# Designing a Minibinder Against DNA-Binding Protein HU-alpha

The target is DNA-binding protein HU-alpha from Pseudomonas, and the binder is a 90-residue minibinder.

Target sequence: MNKKQLINDIAKRAEMTRVEAGFVLNEFLDAVASALIAGERISLVGFGQFTVNHVPKRQGRNPQTGKKITIAARNKPVFKPGKKLKEAVR

Starting binder sequence: SPRENARTAFQLLKILWSPSSKEEVEAKEDEFISVAKGAGDRALLIAGRIMFLLLGPEAAEAKEKYDKAVEEEGPEAAARILLEAVKEHQ

Predicted structure:
Amino acid sequence: MNKKQLINDIAKRAEMTRVEAGFVLNEFLDAVASALIAGERISLVGFGQFTVNHVPKRQGRNPQTGKKITIAARNKPVFKPGKKLKEAVR
Amino acid sequence: SPRENARTAFQLLKILWSPSSKEEVEAKEDEFISVAKGAGDRALLIAGRIMFLLLGPEAAEAKEKYDKAVEEEGPEAAARILLEAVKEHQ
Repeated sequence: MNKKQLINDIAKRAEMTRVEAGFVLNEFLDAVASALIAGERISLVGFGQFTVNHVPKRQGRNPQTGKKITIAARNKPVFKPGKKLKEAVR
Repeated sequence: SPRENARTAFQLLKILWSPSSKEEVEAKEDEFISVAKGAGDRALLIAGRIMFLLLGPEAAEAKEKYDKAVEEEGPEAAARILLEAVKEHQ
């Protein structure tokens, strides 16, 4: 299922136009991205949570030289499914 | 415009989808009603149709009352119906 097919499905389920469903989906995607960039989270009742995990600084190796290097800390966007979603896909 | 309606609908949704208790929903009531009063009927309908999909089929009676209230009673009456449905979901 691609984005266009998802928009069509939302429009049908929510009894709205495809144009409206497209704009709502885009607003949602923009809100998720903006929240995660700001270090915030989005919790969706009955579904799950979009959040950012902090991955701390650690040691690794340069794959070309084999020398020890420091891998910088970074933030990783993640989705944490809620109980209802986990049970539904089991 | 469809874009403006979708944006306003999304502002309404953002207020109601993260609370995890009746008390958290109640804390958001004034903000939600304030935004709802500035929304047009179509934005209110879009927000409700998405929120009632998230709440599930148990909320079907409330969805019907909500749609009528948007058309016949006005934004504050409609907003109070949606707030109550979200609280009952908790």

Every structure and every binding outcome described here came from a structure prediction model, not from a laboratory measurement.

## 1. F10R

The first mutation fell on helix 1 of the binder, where Phe10 packed against Glu27, Phe28 and Ala31 of the target. F10R put a long, positively charged side chain in place of an aromatic one.

This mutation was expected to hurt binding, so the parent sequence stayed as it was. Arg10 formed a salt bridge with the target's Glu27 and still touched Ala31, but contact with Phe28 was gone. The likely reason is that the new charge pairing did not repay the lost nonpolar packing.

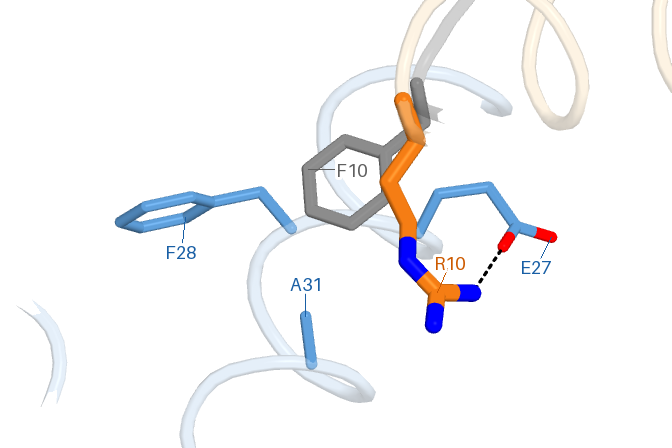
Close-up of F10R, with the old side chain in gray, the new one in orange and target residues Glu27, Phe28 and Ala31 in blue. In every panel, a dashed line is a polar contact in that particular model; the description keeps to bonds found in a majority of the models.

## 2. P2L, I50L and L53D

Three mutations came together here. Pro2, near the start of helix 1, rested on the target's Val19 and Phe23. On helix 3, Ile50 packed against Met16 and Val24, and Leu53 against Arg13 and Ala14. P2L and I50L exchanged one nonpolar side chain for another, while L53D introduced a negative charge.

The predicted effect was strongly negative, and the parent sequence was kept. The model could not place this design on the target with confidence, so there are no new contacts to read. Asp53 is a plausible culprit, being small and charged where a nonpolar residue had packed, but the three mutations were not separated.

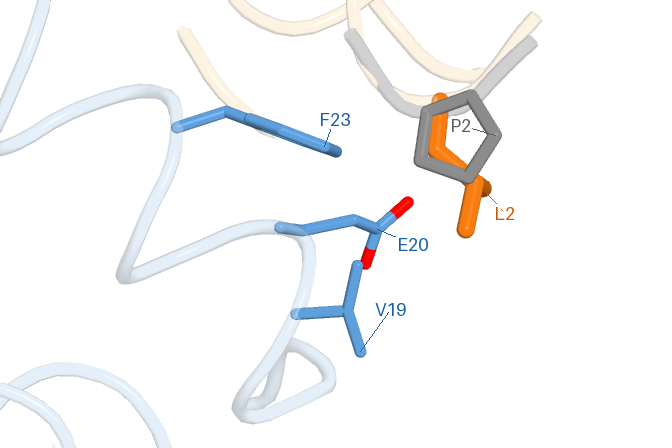
Close-up of P2L, with target residues Val19, Glu20 and Phe23.

## 3. R3K and A6S

Both mutations sat on helix 1. Arg3 lay against the target's Phe23, and Ala6 touched Phe23 and Val24. R3K preserved the positive charge, and A6S added a small polar group.

Predicted binding was essentially unchanged, and the parent sequence was not replaced. Lys3 still packed on Phe23. Ser6 kept both of Ala6's contacts and added a hydrogen bond to the backbone of the target's Glu20. Both replacements resemble the originals in size, which probably explains why the pair was tolerated.

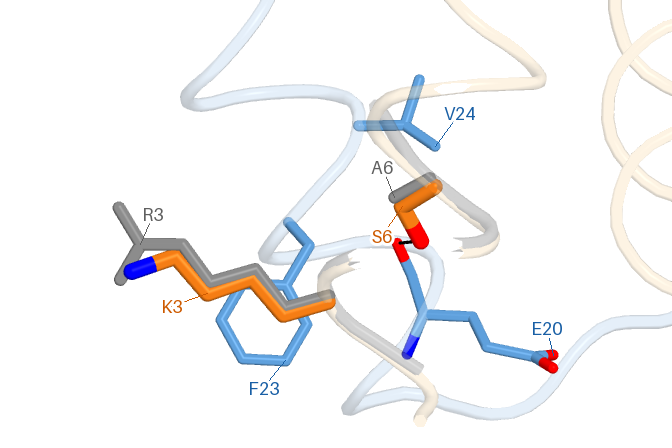
Close-up of R3K and A6S, with target residues Glu20, Phe23 and Val24.

## 4. F10M

Position 10 came up again, with Phe10 still packing on the target's Glu27, Phe28 and Ala31. F10M replaced the aromatic ring with a flexible, nonpolar chain.

This mutation was predicted to improve binding, and the design became the new parent sequence. Met10 held on to Glu27 and Phe28 but not Ala31, while the binder's His89, far along the chain, came to rest on Val45. Methionine stays nonpolar, unlike the arginine tried earlier, and its flexibility may have suited this surface better than a rigid ring.

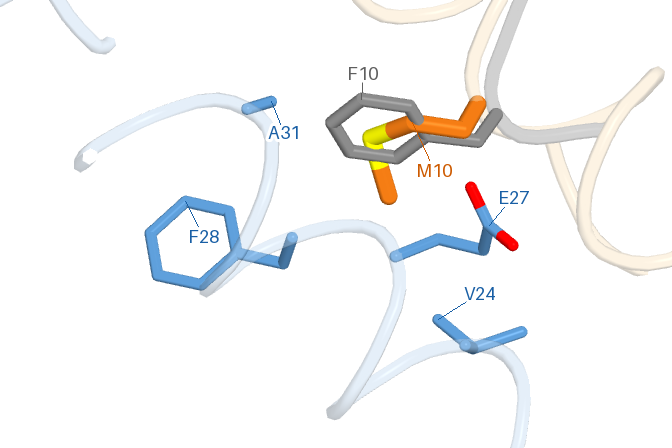
Close-up of F10M, with target residues Val24, Glu27, Phe28 and Ala31.

## 5. L54I

Leu54, on helix 3, made only marginal contact with the target's Val45, Gly46, Phe47 and Lys84. L54I kept the side chain nonpolar and the same size, changing only where it branches.

The mutation was predicted to be tolerated, with no clear gain or loss, so the parent sequence stood. Ile54 packed more firmly on Val45, and the binder's Lys14 gained contact with Ala31. These additions did not translate into a better prediction.

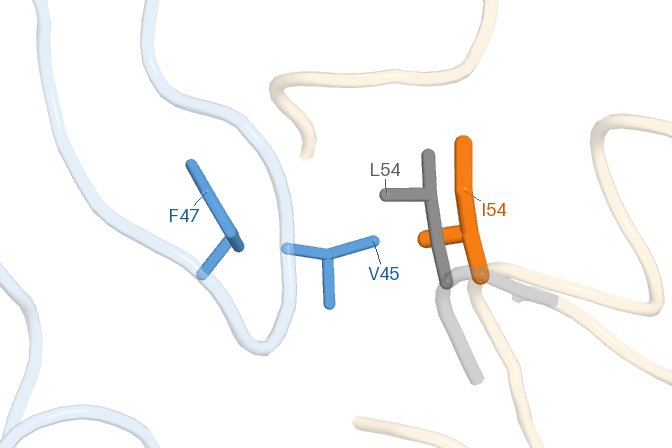
Close-up of L54I, with target residues Val45 and Phe47.

## 6. W17F and E26D

Trp17, on helix 1, packed on the target's Phe28, Ile42 and Leu44, and its backbone hydrogen-bonded with the backbone of Val45. Glu26, on helix 2, had no steady contact with the target. W17F substituted a smaller aromatic ring, and E26D shortened an acidic side chain.

Together the two were predicted to be advantageous, and the design became the parent sequence. Phe17 kept all three packing partners, though the backbone hydrogen bond disappeared. Met10 and Lys14 of the binder both now touched Ala31. A smaller ring may have let helix 1 settle more closely, but the mutations were not tested apart.

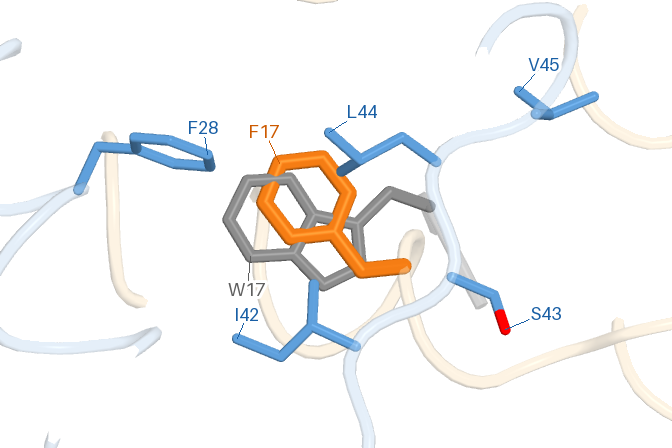
Close-up of W17F, with target residues Phe28, Ile42, Ser43, Leu44 and Val45.

## 7. P19V

Pro19 sat in the loop after helix 1, without steady contact with the target. P19V replaced its ring with a branched nonpolar side chain.

Predicted binding did not move appreciably, and the parent sequence was retained. Val19 came only within glancing distance of the target's Ser43. With so little contact before or after, a neutral result is unsurprising.

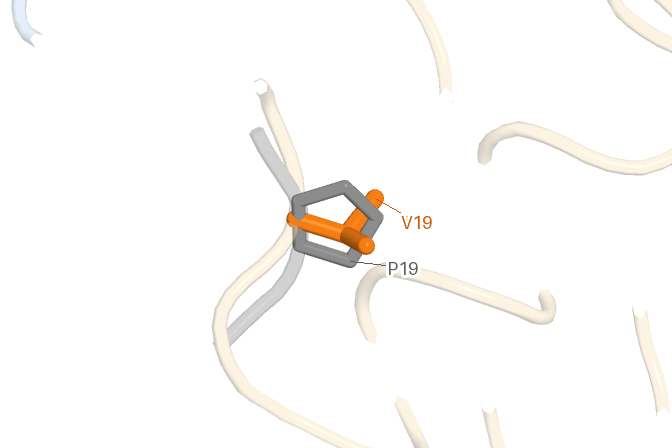
Close-up of P19V, where no target residue is close enough to be drawn.

## 8. L53E and K63Q

Leu53, on helix 3, packed against the target's Arg13 and Ala14. Lys63, on helix 4, was at the margin of contact with Glu15. L53E brought in a negative charge, and K63Q removed a positive one.

Predicted binding was sharply reduced, leaving the parent sequence in place. Neither new side chain kept steady contact. Elsewhere on helix 3, Ile46 lost Glu20, and Ile50 lost both Met16 and Val24. The pair was not separated, but a charged group replacing Leu53's nonpolar packing is the likelier cause.

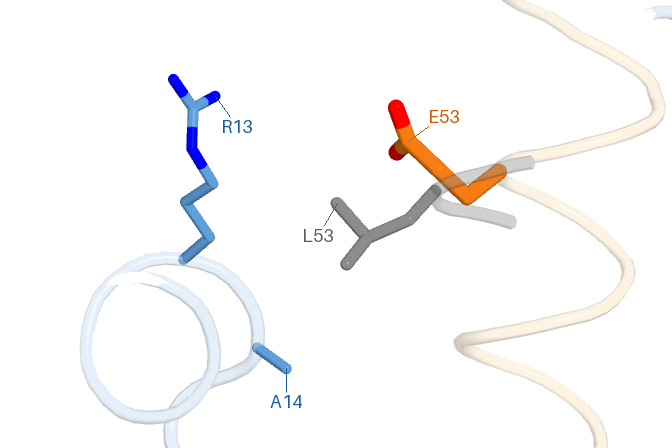
Close-up of L53E, with target residues Arg13 and Ala14.

## 9. A6L, R7Y and L53D

This design changed two neighbors on helix 1 and one residue on helix 3. Ala6 touched the target's Phe23 and Val24, Arg7 packed on Glu27 and formed a salt bridge with it, and Leu53 packed on Arg13 and Ala14. The mutations made position 6 bulkier, removed the charge at position 7 and added one at position 53.

The combination was predicted to be severely damaging, and the parent sequence carried on. The model gave no trustworthy placement on the target. Crowding at position 6, the lost salt bridge and the charge at position 53 could each have contributed, and this design cannot rank them.

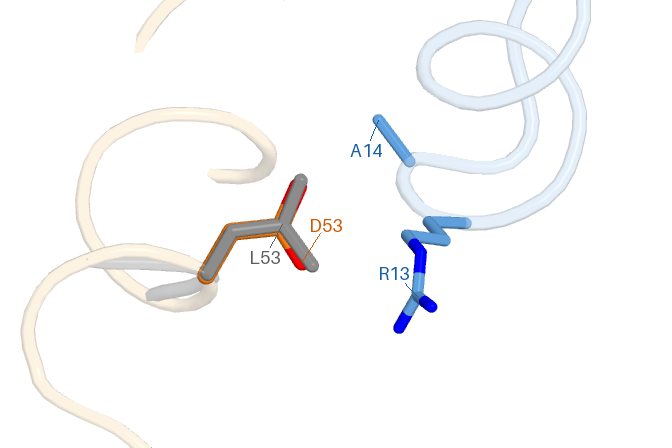
Close-up of L53D, with the variant laid onto the earlier design's pose and target residues Arg13 and Ala14 drawn.

## 10. R49Q

Arg49, on helix 3, packed on the target's Ala14, and its side chain hydrogen-bonded to the backbone of Glu15. R49Q left a polar side chain, but a shorter and uncharged one.

The mutation was predicted to impair binding, and the parent sequence remained. Gln49 still touched Ala14 but no longer made the hydrogen bond to Glu15. Its shorter reach probably accounts for that loss.

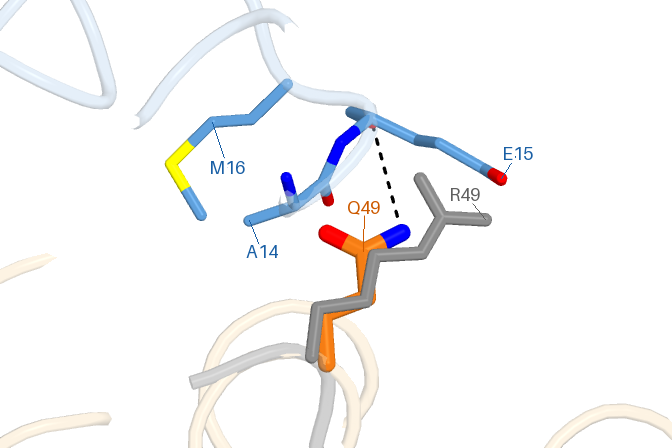
Close-up of R49Q, with target residues Ala14, Glu15 and Met16.

## 11. L53F and K63R

Leu53 and Lys63 changed together again, from the same contacts: Leu53 on the target's Arg13 and Ala14, Lys63 at the fringe of Glu15. L53F stayed nonpolar but added an aromatic ring, and K63R preserved the positive charge.

Binding was expected to suffer badly, so the parent sequence was untouched. Neither new residue held steady contact. The binder's Phe17 lost Phe28, Ile46 lost Glu20 and Ile50 lost Met16. Since K63R kept its charge, the bulk of Phe53 is the more probable problem, though this remains an inference from a pair.

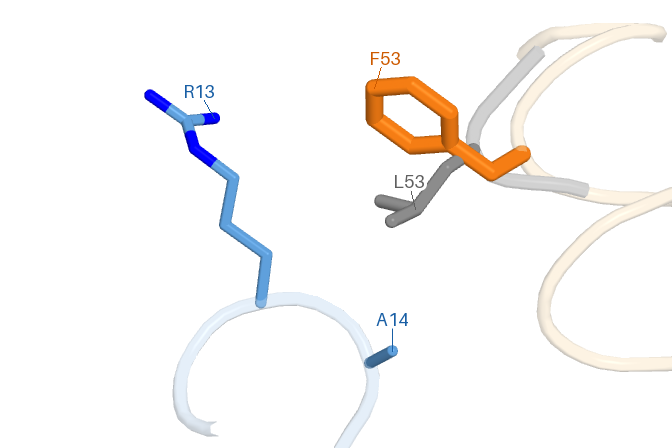
Close-up of L53F, with target residues Arg13 and Ala14.

## 12. E71R

Glu71, on helix 4, had no steady contact with the target. E71R reversed its charge.

The predicted effect was neutral, and the parent sequence stayed. Arg71 made no steady contact either, which fits a position away from the interface.

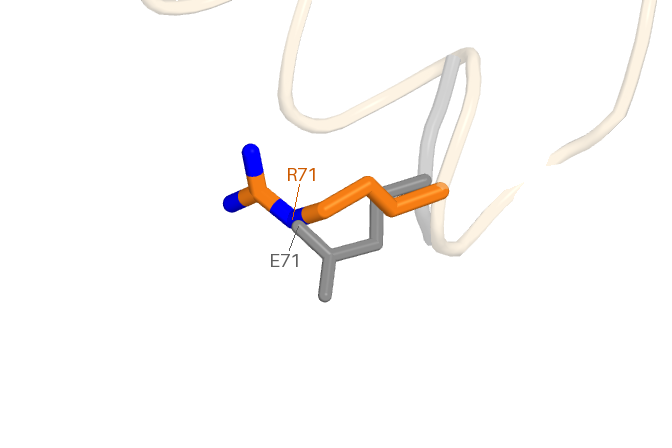
Close-up of E71R, where no target residue is close enough to be drawn.

## 13. R3F and K14D

On helix 1, Arg3 packed on the target's Phe23 and Lys14 on Ala31. R3F swapped a charged side chain for an aromatic one, and K14D swapped a long positive side chain for a short negative one.

The pair was predicted to be highly damaging, and the parent sequence was kept. Phe3 still packed on Phe23, but Asp14 lost Ala31. Met10 also lost Ala31, and Leu53 lost Ala14, while Phe17 gained a backbone hydrogen bond with Ser43. The contacts point toward K14D, whose side chain is too short to replace lysine's reach, but R3F cannot be cleared.

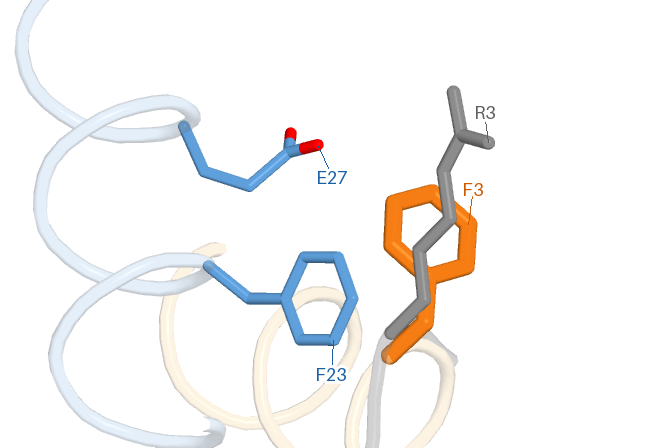
Close-up of R3F, with target residues Phe23 and Glu27.

## 14. M10Y, I46F and I50V

Met10, on helix 1, packed on the target's Glu27, Phe28 and Ala31. On helix 3, Ile46 packed on Met16 and Glu20, and Ile50 on Met16 and Val24. Two mutations introduced aromatic rings, and I50V trimmed a nonpolar side chain.

Predicted binding was greatly reduced, and the parent sequence did not change. The model settled on no reliable arrangement with the target. Two added rings may have overfilled the interface, but no single mutation can be blamed.

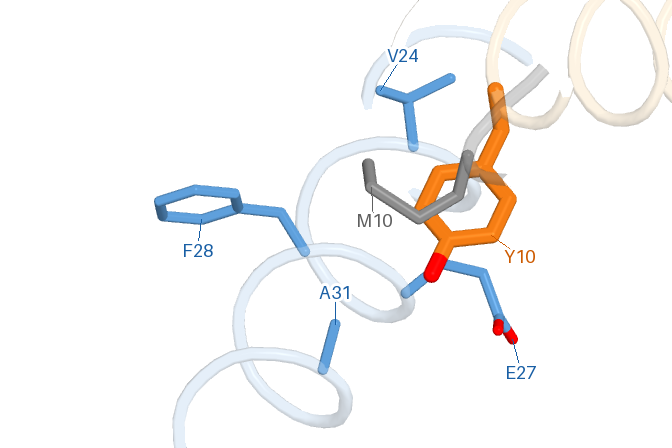
Close-up of M10Y, with target residues Val24, Glu27, Phe28 and Ala31.

## 15. L54I

L54I returned, now in a parent sequence that carried Met10, Phe17 and Asp26. Here Leu54 was only loosely in touch with the target's Leu44 and Val45.

Once more, the mutation was predicted to make no real difference, and it was not carried forward. Ile54 packed on Leu44, and Phe17 gained a backbone hydrogen bond with Ser43. Leucine and isoleucine are so alike in size and polarity that a near-tie is reasonable.

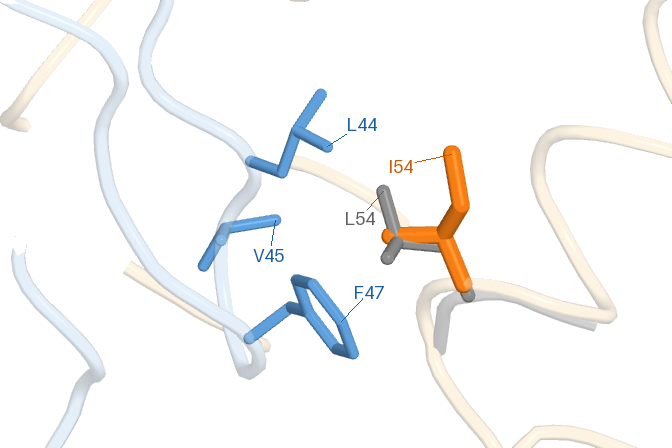
Close-up of L54I, with target residues Leu44, Val45 and Phe47.

## 16. R49K

Arg49 again packed on the target's Ala14 and hydrogen-bonded through its side chain to the backbone of Glu15. R49K kept the positive charge on a different side chain.

Predicted binding was unchanged, and the parent sequence held. Lys49 hydrogen-bonded to the backbone of both Ala14 and Glu15 and packed on Ala14 and Met16, although Ile50 lost Met16. Unlike glutamine, lysine is long enough to preserve the link to Glu15, which probably explains the difference.

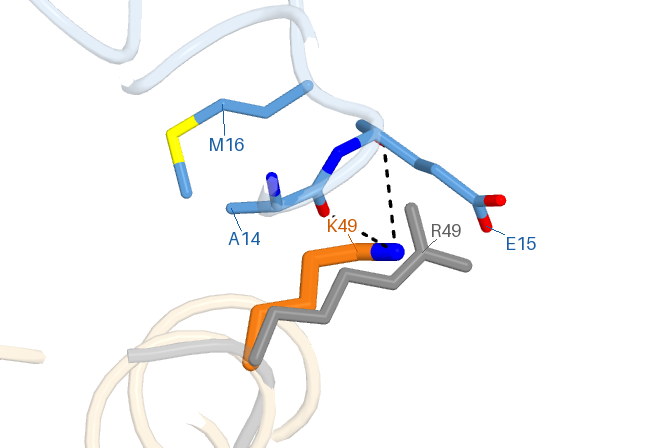
Close-up of R49K, with target residues Ala14, Glu15 and Met16.

## 17. L53R, L55A and E58N

Leu53 packed on the target's Arg13 and Ala14. Leu55, also on helix 3, was marginally in contact with Val45 and Lys84, and Glu58, in the following loop, lay near Lys84. The mutations put a positive charge at position 53, cut back position 55 and neutralized position 58.

The combined effect was predicted to be strongly negative, and the parent sequence stayed. No dependable placement emerged. Arg53 would bring a positive charge toward the target's own Arg13, a likely source of repulsion, but the other two mutations may also have contributed.

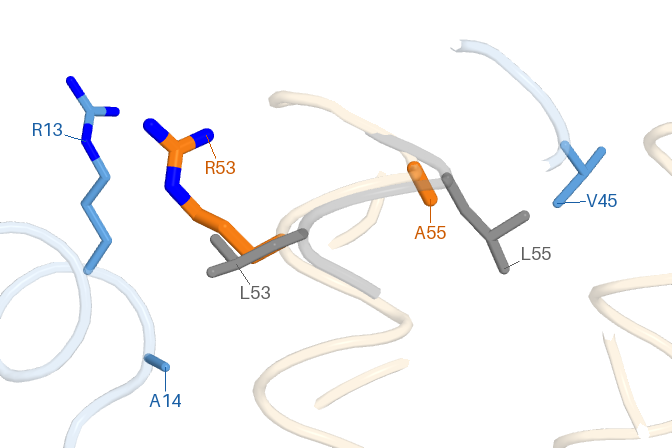
Close-up of L53R and L55A, with the variant laid onto the earlier design's pose and target residues Arg13, Ala14 and Val45 drawn.

## 18. Q11E, P19V and L54I

Gln11, on helix 1, and Pro19, in the loop, had no steady contact with the target, while Leu54 brushed Leu44 and Val45. Q11E added a negative charge, and P19V and L54I were combined with it.

This design was predicted to improve binding, and it became the parent sequence. Glu11 still made no steady contact, Val19 skimmed Ser43 and Ile54 packed on Leu44. Phe17 gained a backbone hydrogen bond with Ser43, while Leu53 lost Ala14. P19V and L54I had each been neutral alone, and Q11E was never tested alone, so the contacts do not explain the gain.

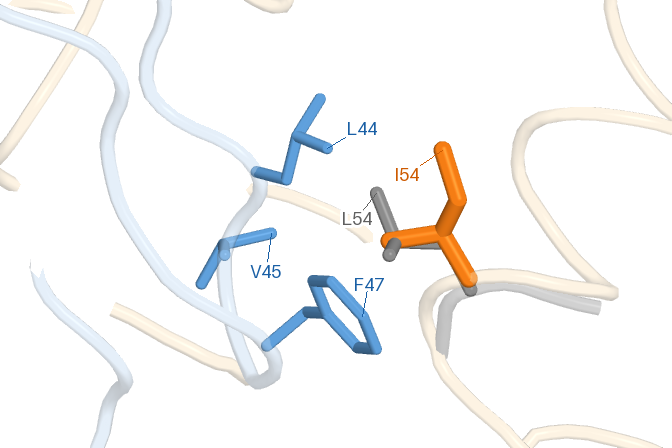
Close-up of L54I, with target residues Leu44, Val45 and Phe47.

## The best design

The eighteenth design was the best overall, and was predicted to bind far better than the starting one. It carried F10M, Q11E, W17F, P19V, E26D and L54I.

Final binder sequence: SPRENARTAMELLKILFSVSSKEEVDAKEDEFISVAKGAGDRALLIAGRIMFLILGPEAAEAKEKYDKAVEEEGPEAAARILLEAVKEHQ

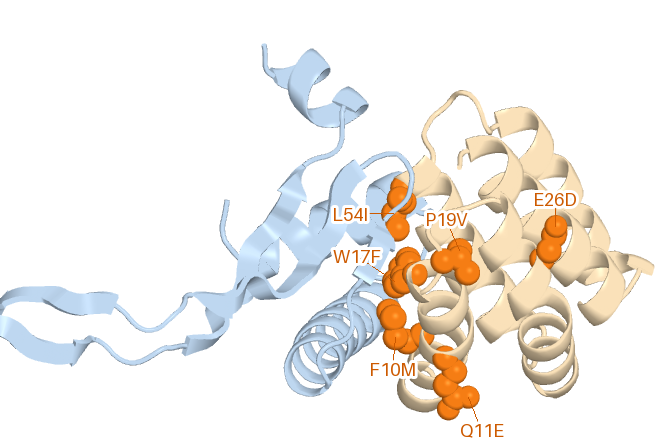
The whole final complex, with the target in pale blue, the binder in pale orange and the side chains that differ from the start as orange spheres.

## What this target wants from a binder

The predictions favored a binder that laid helices 1 and 3 against the target, with mostly nonpolar contacts framed by a few positive charges.

On helix 1, position 10 called for a flexible nonpolar side chain beside Glu27, Phe28 and Ala31. Methionine was favored over phenylalanine, arginine was worse, and tyrosine appeared only in a failed combination. Phenylalanine at position 17 suited the patch formed by Phe28, Ile42 and Leu44, although its gain was shared with E26D. Position 3 tolerated lysine and position 6 tolerated serine when the two were changed together. Lys14 is best left alone, since its one replacement, aspartate, belonged to a badly damaging pair. Arg7 and Arg42 formed salt bridges with Glu27 and Glu20, a sensible use of positive charge against acidic residues, though neither was tested singly.

On helix 3, position 49 needed a long, positively charged side chain that could reach the backbone of Glu15: arginine and lysine were equivalent, and glutamine was worse. Leucine at position 53 looked the least replaceable. Aspartate, glutamate, phenylalanine and arginine all appeared in strongly damaging designs, but always with other mutations. Ile46 and Ile50 supplied nonpolar packing around Met16, Glu20 and Val24, and their replacements were likewise seen only in failed combinations. Position 54 accepted leucine or isoleucine.

What the predictions advise against is charge or extra bulk at position 53, trading nonpolar packing at position 10 for charge, and shortening the side chain at position 49. Positions with little or no contact, such as 19 and 71, had little effect when changed alone.